# Tuning a minibinder against a DUF6017 domain-containing protein

The target was a DUF6017 domain-containing protein from Eubacteriales, possibly just one domain of it.

Target sequence: MEAYRQVIKENIEYDILSVKLKSDISMLDEIVDLLTETVCTGKSSLVIAGDTYPAAVVKSKLLKLNSEHIEYVIDCMHANTTDIRNIKKYLLAALFNAPSTIDSYYTSKVNHDMYGGNYE

Starting binder: SRSIPQVMREIYRVGSDRAAVIDAIASTIRQIARAANGLPPEEEDREEAAADEGVTVGEKIAELQEKLIITQKLLIKLENRLRELARALRALQ

Modelled complex:
Amino acid sequence: MEAYRQVIKENIEYDILSVKLKSDISMLDEIVDLLTETVCTGKSSLVIAGDTYPAAVVKSKLLKLNSEHIEYVIDCMHANTTDIRNIKKYLLAALFNAPSTIDSYYTSKVNHDMYGGNYE
Amino acid sequence: SRSIPQVMREIYRVGSDRAAVIDAIASTIRQIARAANGLPPEEEDREEAAADEGVTVGEKIAELQEKLIITQKLLIKLENRLRELARALRALQ
């Protein structure tokens, strides 16, 4: 468990996030704990947002999370004004889906002209 | 192997992190100076300072000095990463 915690902290750049997210440190630590617990699960499958996934698929996706994904999820939590009955289930779903949402958004903002102009 | 857009995105991200760390260093230095001069925390620092109940001025300064050292090490790490990314970008061009 501790080995996976350190891998997760390295992948998300926890030391930098803790400087950037001062007032959100407790949420950052909850996210690290949730990711570690989920990656270390002994179950063969996990339910995320009502759908069942092989645990190996969930583990693989969560281990690929980076600092940008974590900041995105924390921003989503701040925008949510409703009372969340099961914060862990909500966070896990947001973390699991963050790579597809944020990659699509970021890919659409990068354009060929800006990329070509940077050849100089 | 990385593409030019991937390297540029990473440069922007690391640059943003560097700016935030520089701001944190400046803020920490200012907090140390104010504490050393017996001044109350500035408004922008009050939420962070609210956890200081029962802490002596000396204990607060020692805590801030440790935070400063850690934060300065982060800046060095980020500057090294930007240097490596600049090399990677040139190699792709």

All structures and outcomes here were computed by comparing predicted interfaces, and none was measured.

1. The first design made I70->F in the binder's third helix, where isoleucine had no steady contact with the target. Per the model, this probably enhanced recognition, and it was kept. F70 packed on the target's D15, perhaps because the ring reached farther. The binder also shifted, and its R81 lost a salt bridge to the target's E13.

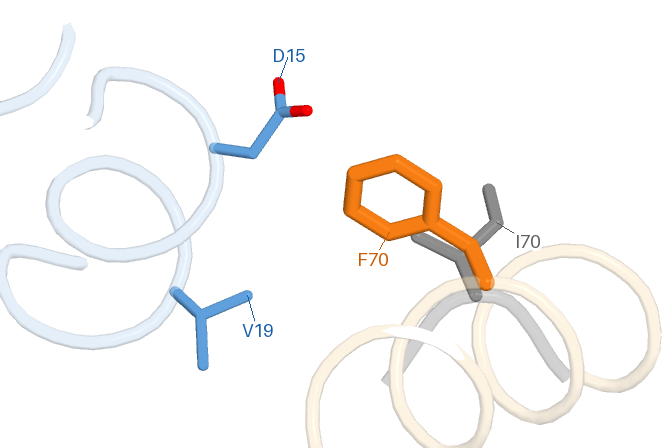
I70->F beside target D15 and V19, with the old side chain gray, the new one orange and target residues blue. Each close-up shows one of several predicted models, with close polar atoms joined by dashes; the text counts only contacts that most of the models share.

2. V21->I + L78->F enlarged two binder residues that grazed the target, V21 (first helix) at V19 and L78 (third helix) at I16. My guess from the prediction is that the pair greatly weakened binding. The model could not place the binder reliably. Crowding was plausible, but neither substitution could be singled out.

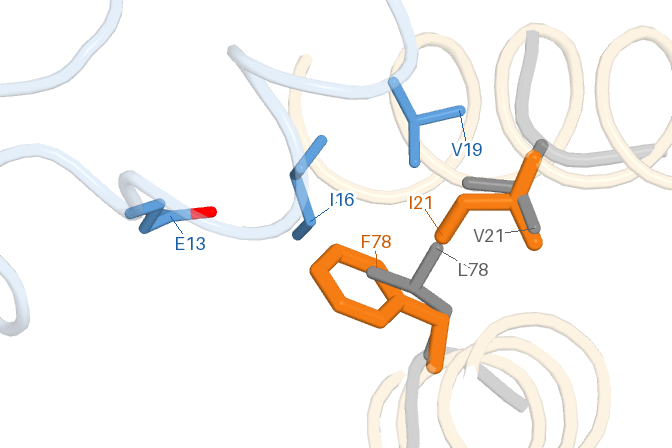
V21->I + L78->F laid onto the earlier pose, with target E13, I16 and V19.

3. P5->Y replaced a proline early in the first helix that had no consistent target contact. For this binder, it was predicted to be roughly neutral and was not kept. Y5 packed on the target's Y106 and V110. In a shifted pose, binder R9, R13 and R81 gained polar links to target D103, S67 and E13, respectively. The contacts did not explain the flat result.

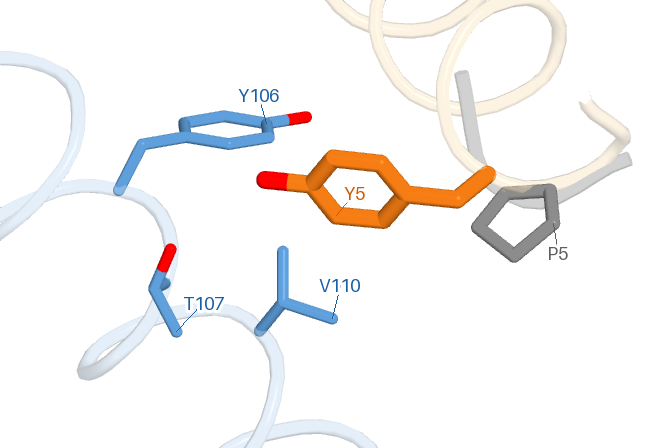
P5->Y with target Y106, T107 and V110, the old binder laid onto the new pose.

4. F70->M + T71->N changed third-helix neighbors that rested on the target's D15 and V19, respectively. With both applied, predicted binding went down. No dependable pose emerged. Losing the ring, or putting an amide against a valine, could have been responsible.

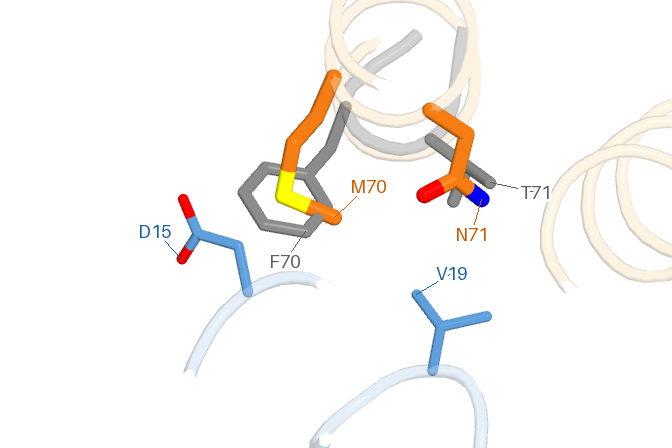
F70->M + T71->N with target D15 and V19.

5. D17->H altered a first-helix aspartate that packed on the target's I16 and formed a salt bridge with K20, but sat near the like charges of E13 and E71. Per the model, recognition probably stayed about the same, and D17 was retained. H17 still touched I16 and hydrogen-bonded to the target's S67. That bond and reduced repulsion may have just offset the lost salt bridge.

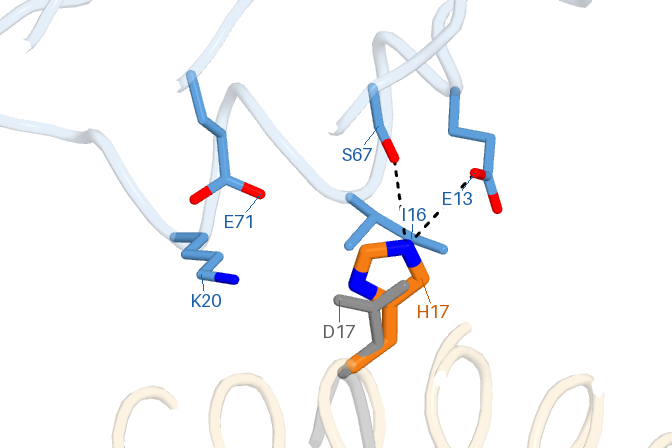
D17->H with target E13, I16, K20, S67 and E71.

6. D17->V put a small hydrophobic residue in place of the same aspartate, between the target's I16 and its charged neighbors. Going by the model, I would guess binding weakened sharply. The pose became uncertain. Unlike aspartate or histidine, valine had nothing to offer the surrounding polar groups, which may have been the problem.

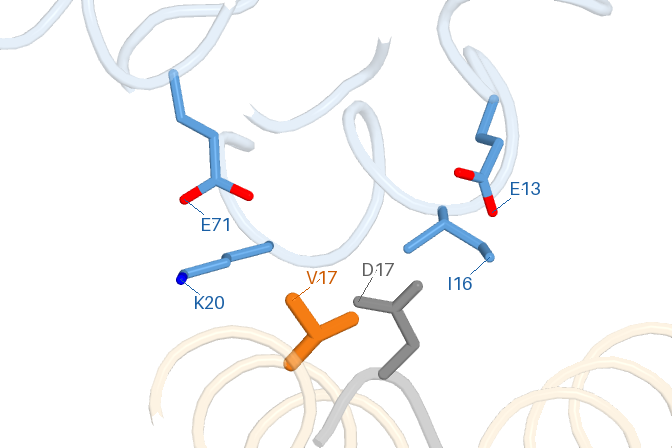
D17->V with target E13, I16, K20 and E71.

7. P5->Y + D17->Y replaced both the non-contacting proline and the aspartate paired with the target's K20. For this binder, the combination helped predicted binding greatly and became the best design so far. Y5 packed on target V110, while Y17 lay against I16, L17, K20, S67 and E71, hydrogen-bonding to the last two. Binder R13 also bonded to S67, and R81 regained its salt bridge to E13. Tyrosine's ring and hydroxyl seemed suited to this mixed surface. P5->Y alone had been neutral, but the two substitutions may have worked together.

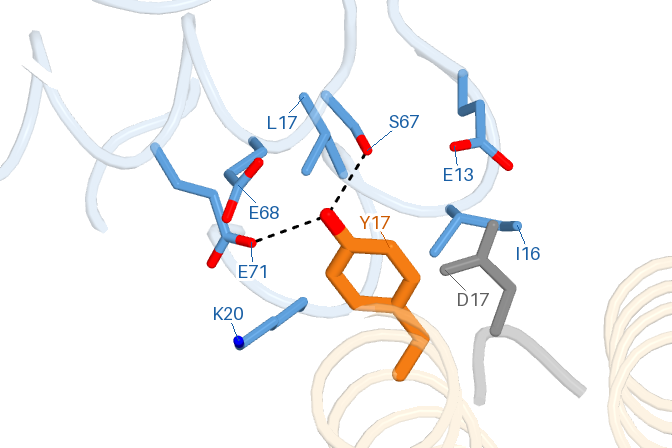
D17->Y with target E13, I16, L17, K20, S67, E68 and E71.

8. L74->K swapped a third-helix leucine that packed on the target's D15. With lysine there, modelled binding fell steeply. No convincing pose was found, despite the nearby opposite charge. The target's I16 and V19 may have made this spot too hydrophobic for a charged side chain.

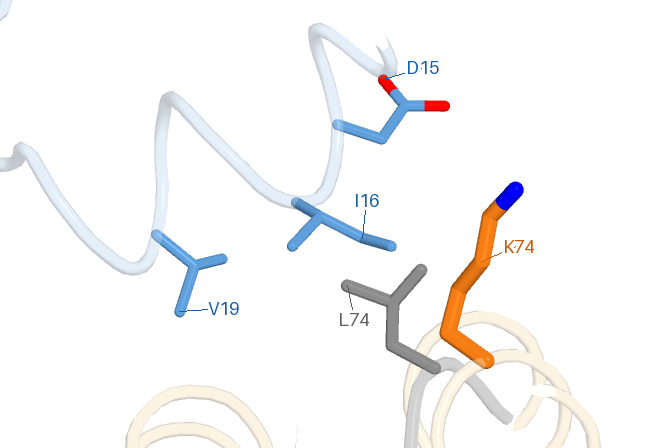
L74->K with target D15, I16 and V19.

9. L74->N gave the same leucine, resting on target D15, a shorter, uncharged replacement. Per the model, this probably impaired recognition. N74 touched the target's I16 instead. Binder R13 lost a salt bridge to target E13, and binder E10 came near the like-charged target E68. Together with the lysine result, this suggested a preference for a nonpolar residue.

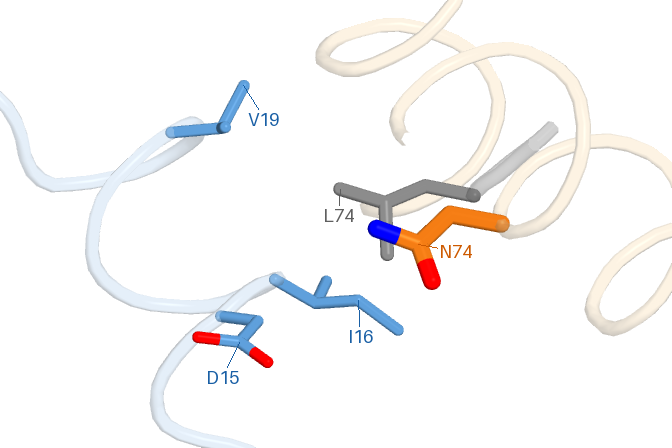
L74->N with target D15, I16 and V19.

10. Y17->T removed the ring that spanned the target's I16, L17, K20, S67 and E71. My guess, based on the prediction, is that binding hardly changed, and Y17 stayed. T17 packed on and hydrogen-bonded to K20 alone. Binder R13 lost its bridge to target E13, but Y5 bonded to the backbone of target Y106, and Q6 and R9 engaged target D103. Those gains may have compensated. Evidently the ring was dispensable here, and since threonine resembles valine in shape, its hydroxyl may have mattered.

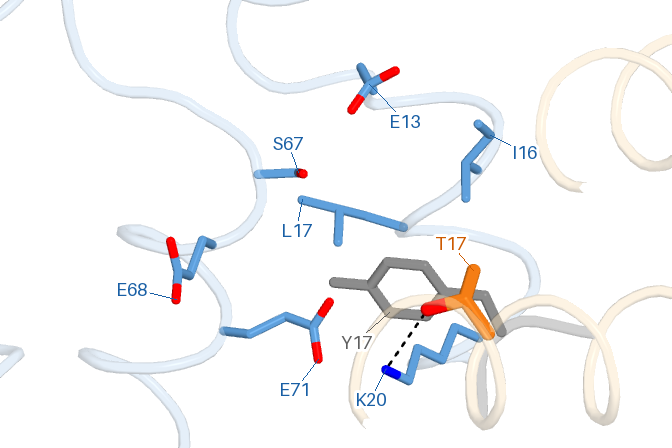
Y17->T with target E13, I16, L17, K20, S67, E68 and E71.

11. R13->A + D45->W changed a first-helix arginine that contacted the target's E13, S67 and E68, and a loop aspartate that brushed its K22. For this binder, the pair was predicted to hinder binding severely. The model settled on no reliable arrangement. Losing arginine's polar links was a plausible cause, though the bulky tryptophan could also have contributed.

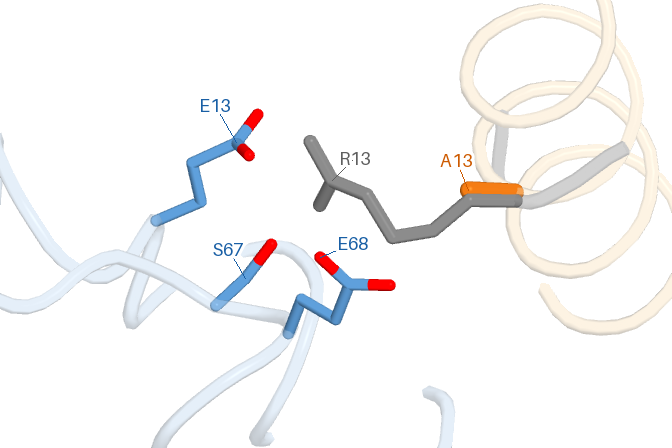
R13->A laid onto the earlier pose, with target E13, S67 and E68.

12. S16->K + L78->I replaced a first-helix serine hydrogen-bonded to the target's K20 and a leucine packed on its I16. When both were applied, computed binding dropped. I78 still packed on I16, but K16 found no steady partner. Trading a hydrogen bond for a positive charge near K20 may have hurt, although the isoleucine could not be cleared.

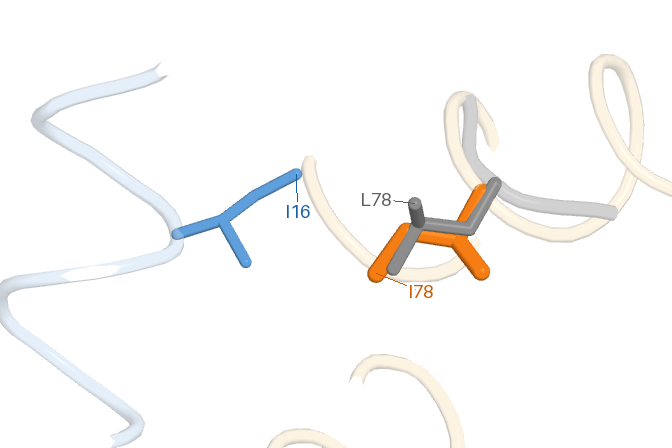
L78->I with target I16.

13. Y17->F + F70->S removed the hydroxyl bonded to the target's S67 and E71 and the ring on its D15. Per the model, recognition probably suffered badly. F17 kept the packing without the hydrogen bonds, and S70 made no lasting contact. Again binder R13 lost its bridge to target E13, and binder E10 approached target E68. Either substitution could have driven the decline.

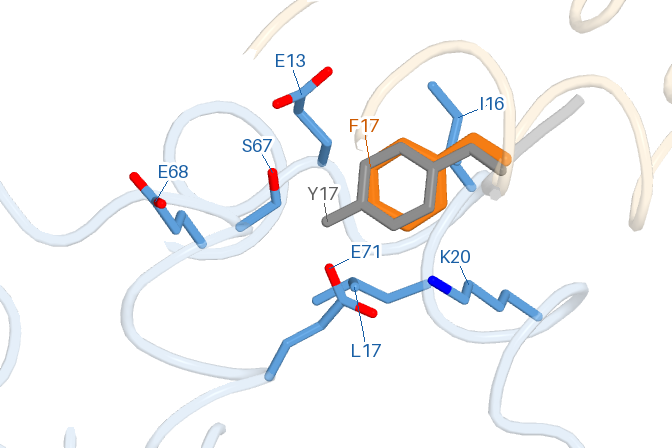
Y17->F with target E13, I16, L17, K20, S67, E68 and E71.

14. T71->V + R81->W changed two third-helix residues: T71, by now without a steady contact, and R81, salt-bridged to the target's E13. From the model, my guess is that binding strengthened, and this became the best design so far. V71 lightly touched target V19, and W81 packed on E13. Binder K77 gained a salt bridge to E13 as R13 lost its own. The design seemed to add nonpolar contact while keeping that glutamate paired, though neither substitution was tested alone.

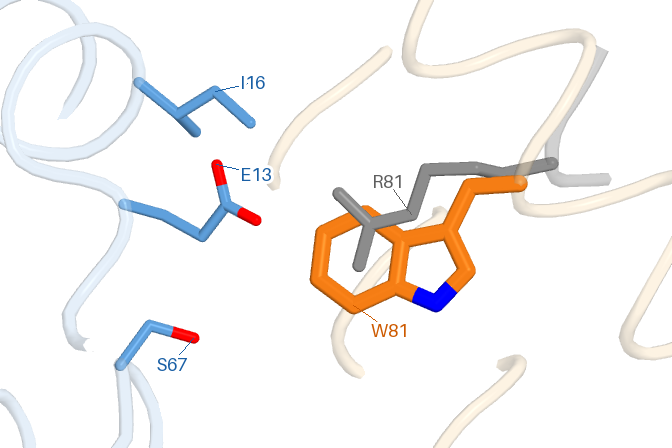
R81->W with target E13, I16 and S67.

15. Y17->W + F70->H exchanged the ring bonded to the target's S67 and E71 and the ring on its D15. For this binder, the pair strongly hindered predicted binding. W17 kept the packing, added target E13 and bonded to E71 but not S67, while H70 still lay on D15. With so much preserved, the contacts did not explain the size of the drop.

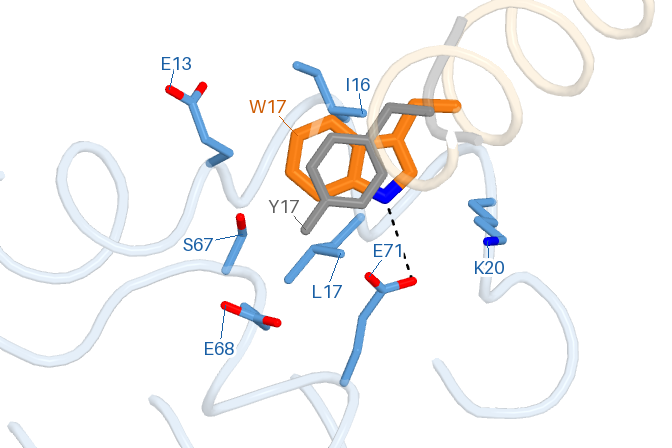
Y17->W with target E13, I16, L17, K20, S67, E68 and E71.

16. F70->Y + L78->D added a hydroxyl to the ring on the target's D15 and replaced the leucine on its I16. With these applied, expected binding plunged. The binder had no trustworthy pose. An acid facing hydrophobic I16, near acidic E13, looked unfavorable, but the tyrosine's share was unknown.

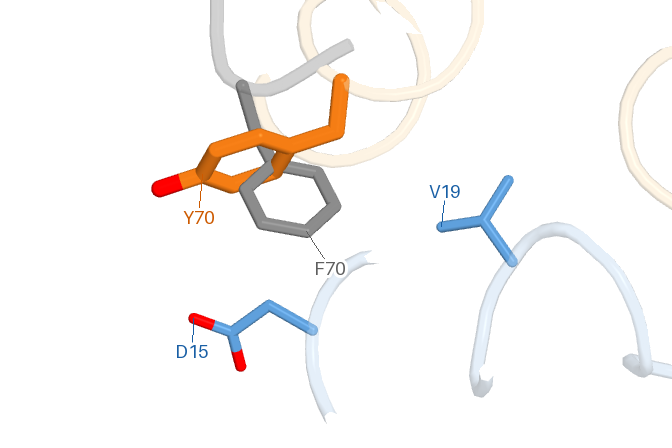
F70->Y with target D15 and V19.

17. R13->M + K77->R altered the arginine that bonded to the target's S67 and packed on its E68, and the third-helix lysine paired with its E13. Per the model, this probably reduced recognition. R77 kept the salt bridge, and M13 kept the packing but lost the hydrogen bond. Removing a positive, bonding group from an acidic patch was the likelier cause, though it was not isolated.

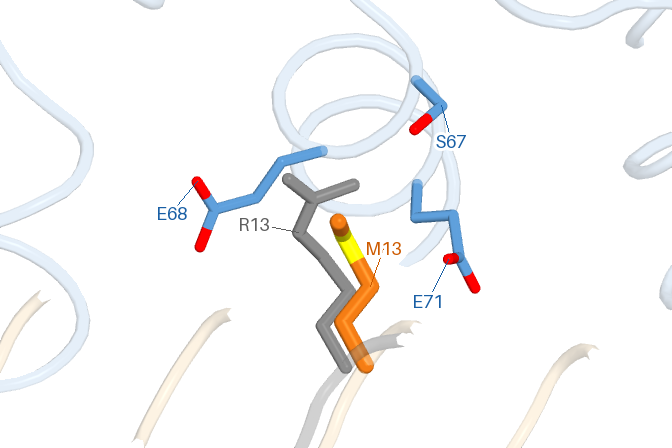
R13->M with target S67, E68 and E71.

18. V21->P + L74->Q replaced the valine skimming the target's V19 and the leucine on its D15 and I16. My guess from the computed result is that binding became much weaker. The pose could not be pinned down. Proline may have distorted the first helix, and glutamine was another polar replacement for L74.

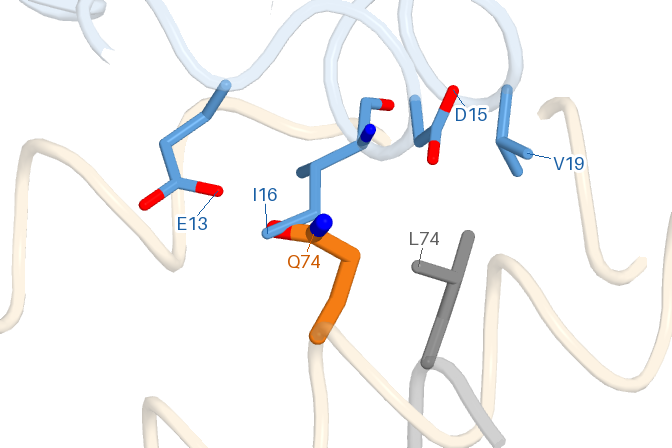
L74->Q laid onto the earlier pose, with target E13, D15, I16 and V19.

The best overall was design 14, carrying P5->Y + D17->Y + I70->F + T71->V + R81->W. It had a confidently modelled interface and far better predicted binding than the start.

Final binder: SRSIYQVMREIYRVGSYRAAVIDAIASTIRQIARAANGLPPEEEDREEAAADEGVTVGEKIAELQEKLIFVQKLLIKLENWLRELARALRALQ

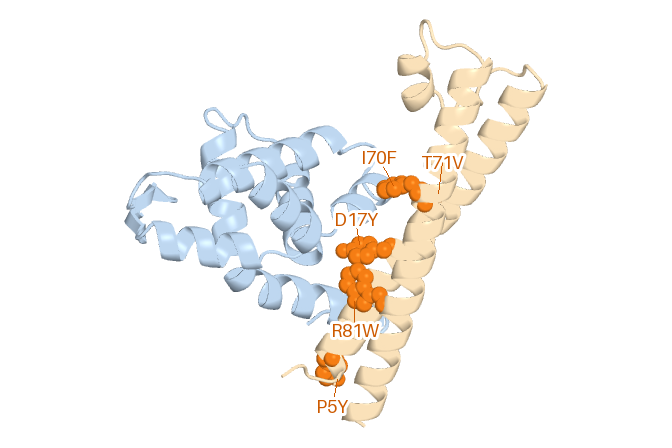
The final complex, with the target pale blue, the binder pale orange and side chains that differ from the start as orange spheres.

The predictions favored a binder that gripped the target's I16 and its charged surroundings with two helices. On the first, they favored arginines at 9 and 13 facing target E68, with R9 also on Y106 and R13 bonded to S67, and the small S16 and A20 beside target K20. Position 17 appeared to need a hydrogen-bonding side chain: tyrosine covered the most ground among the favored options, but threonine did about as well. Y5 came along with Y17, yet made no steady contact in the final model.

On the third helix, the predictions favored phenylalanine at 70 against target D15, leucines at 74 and 78 against I16, and a positive residue at 77 paired with E13. V71 and W81 were favored as a pair. They argued most directly against valine at 17 and polar or charged residues at 74. Every design that replaced binder R13, V21, F70 or L78 also fared worse, though always alongside a second substitution, so those warnings are less certain.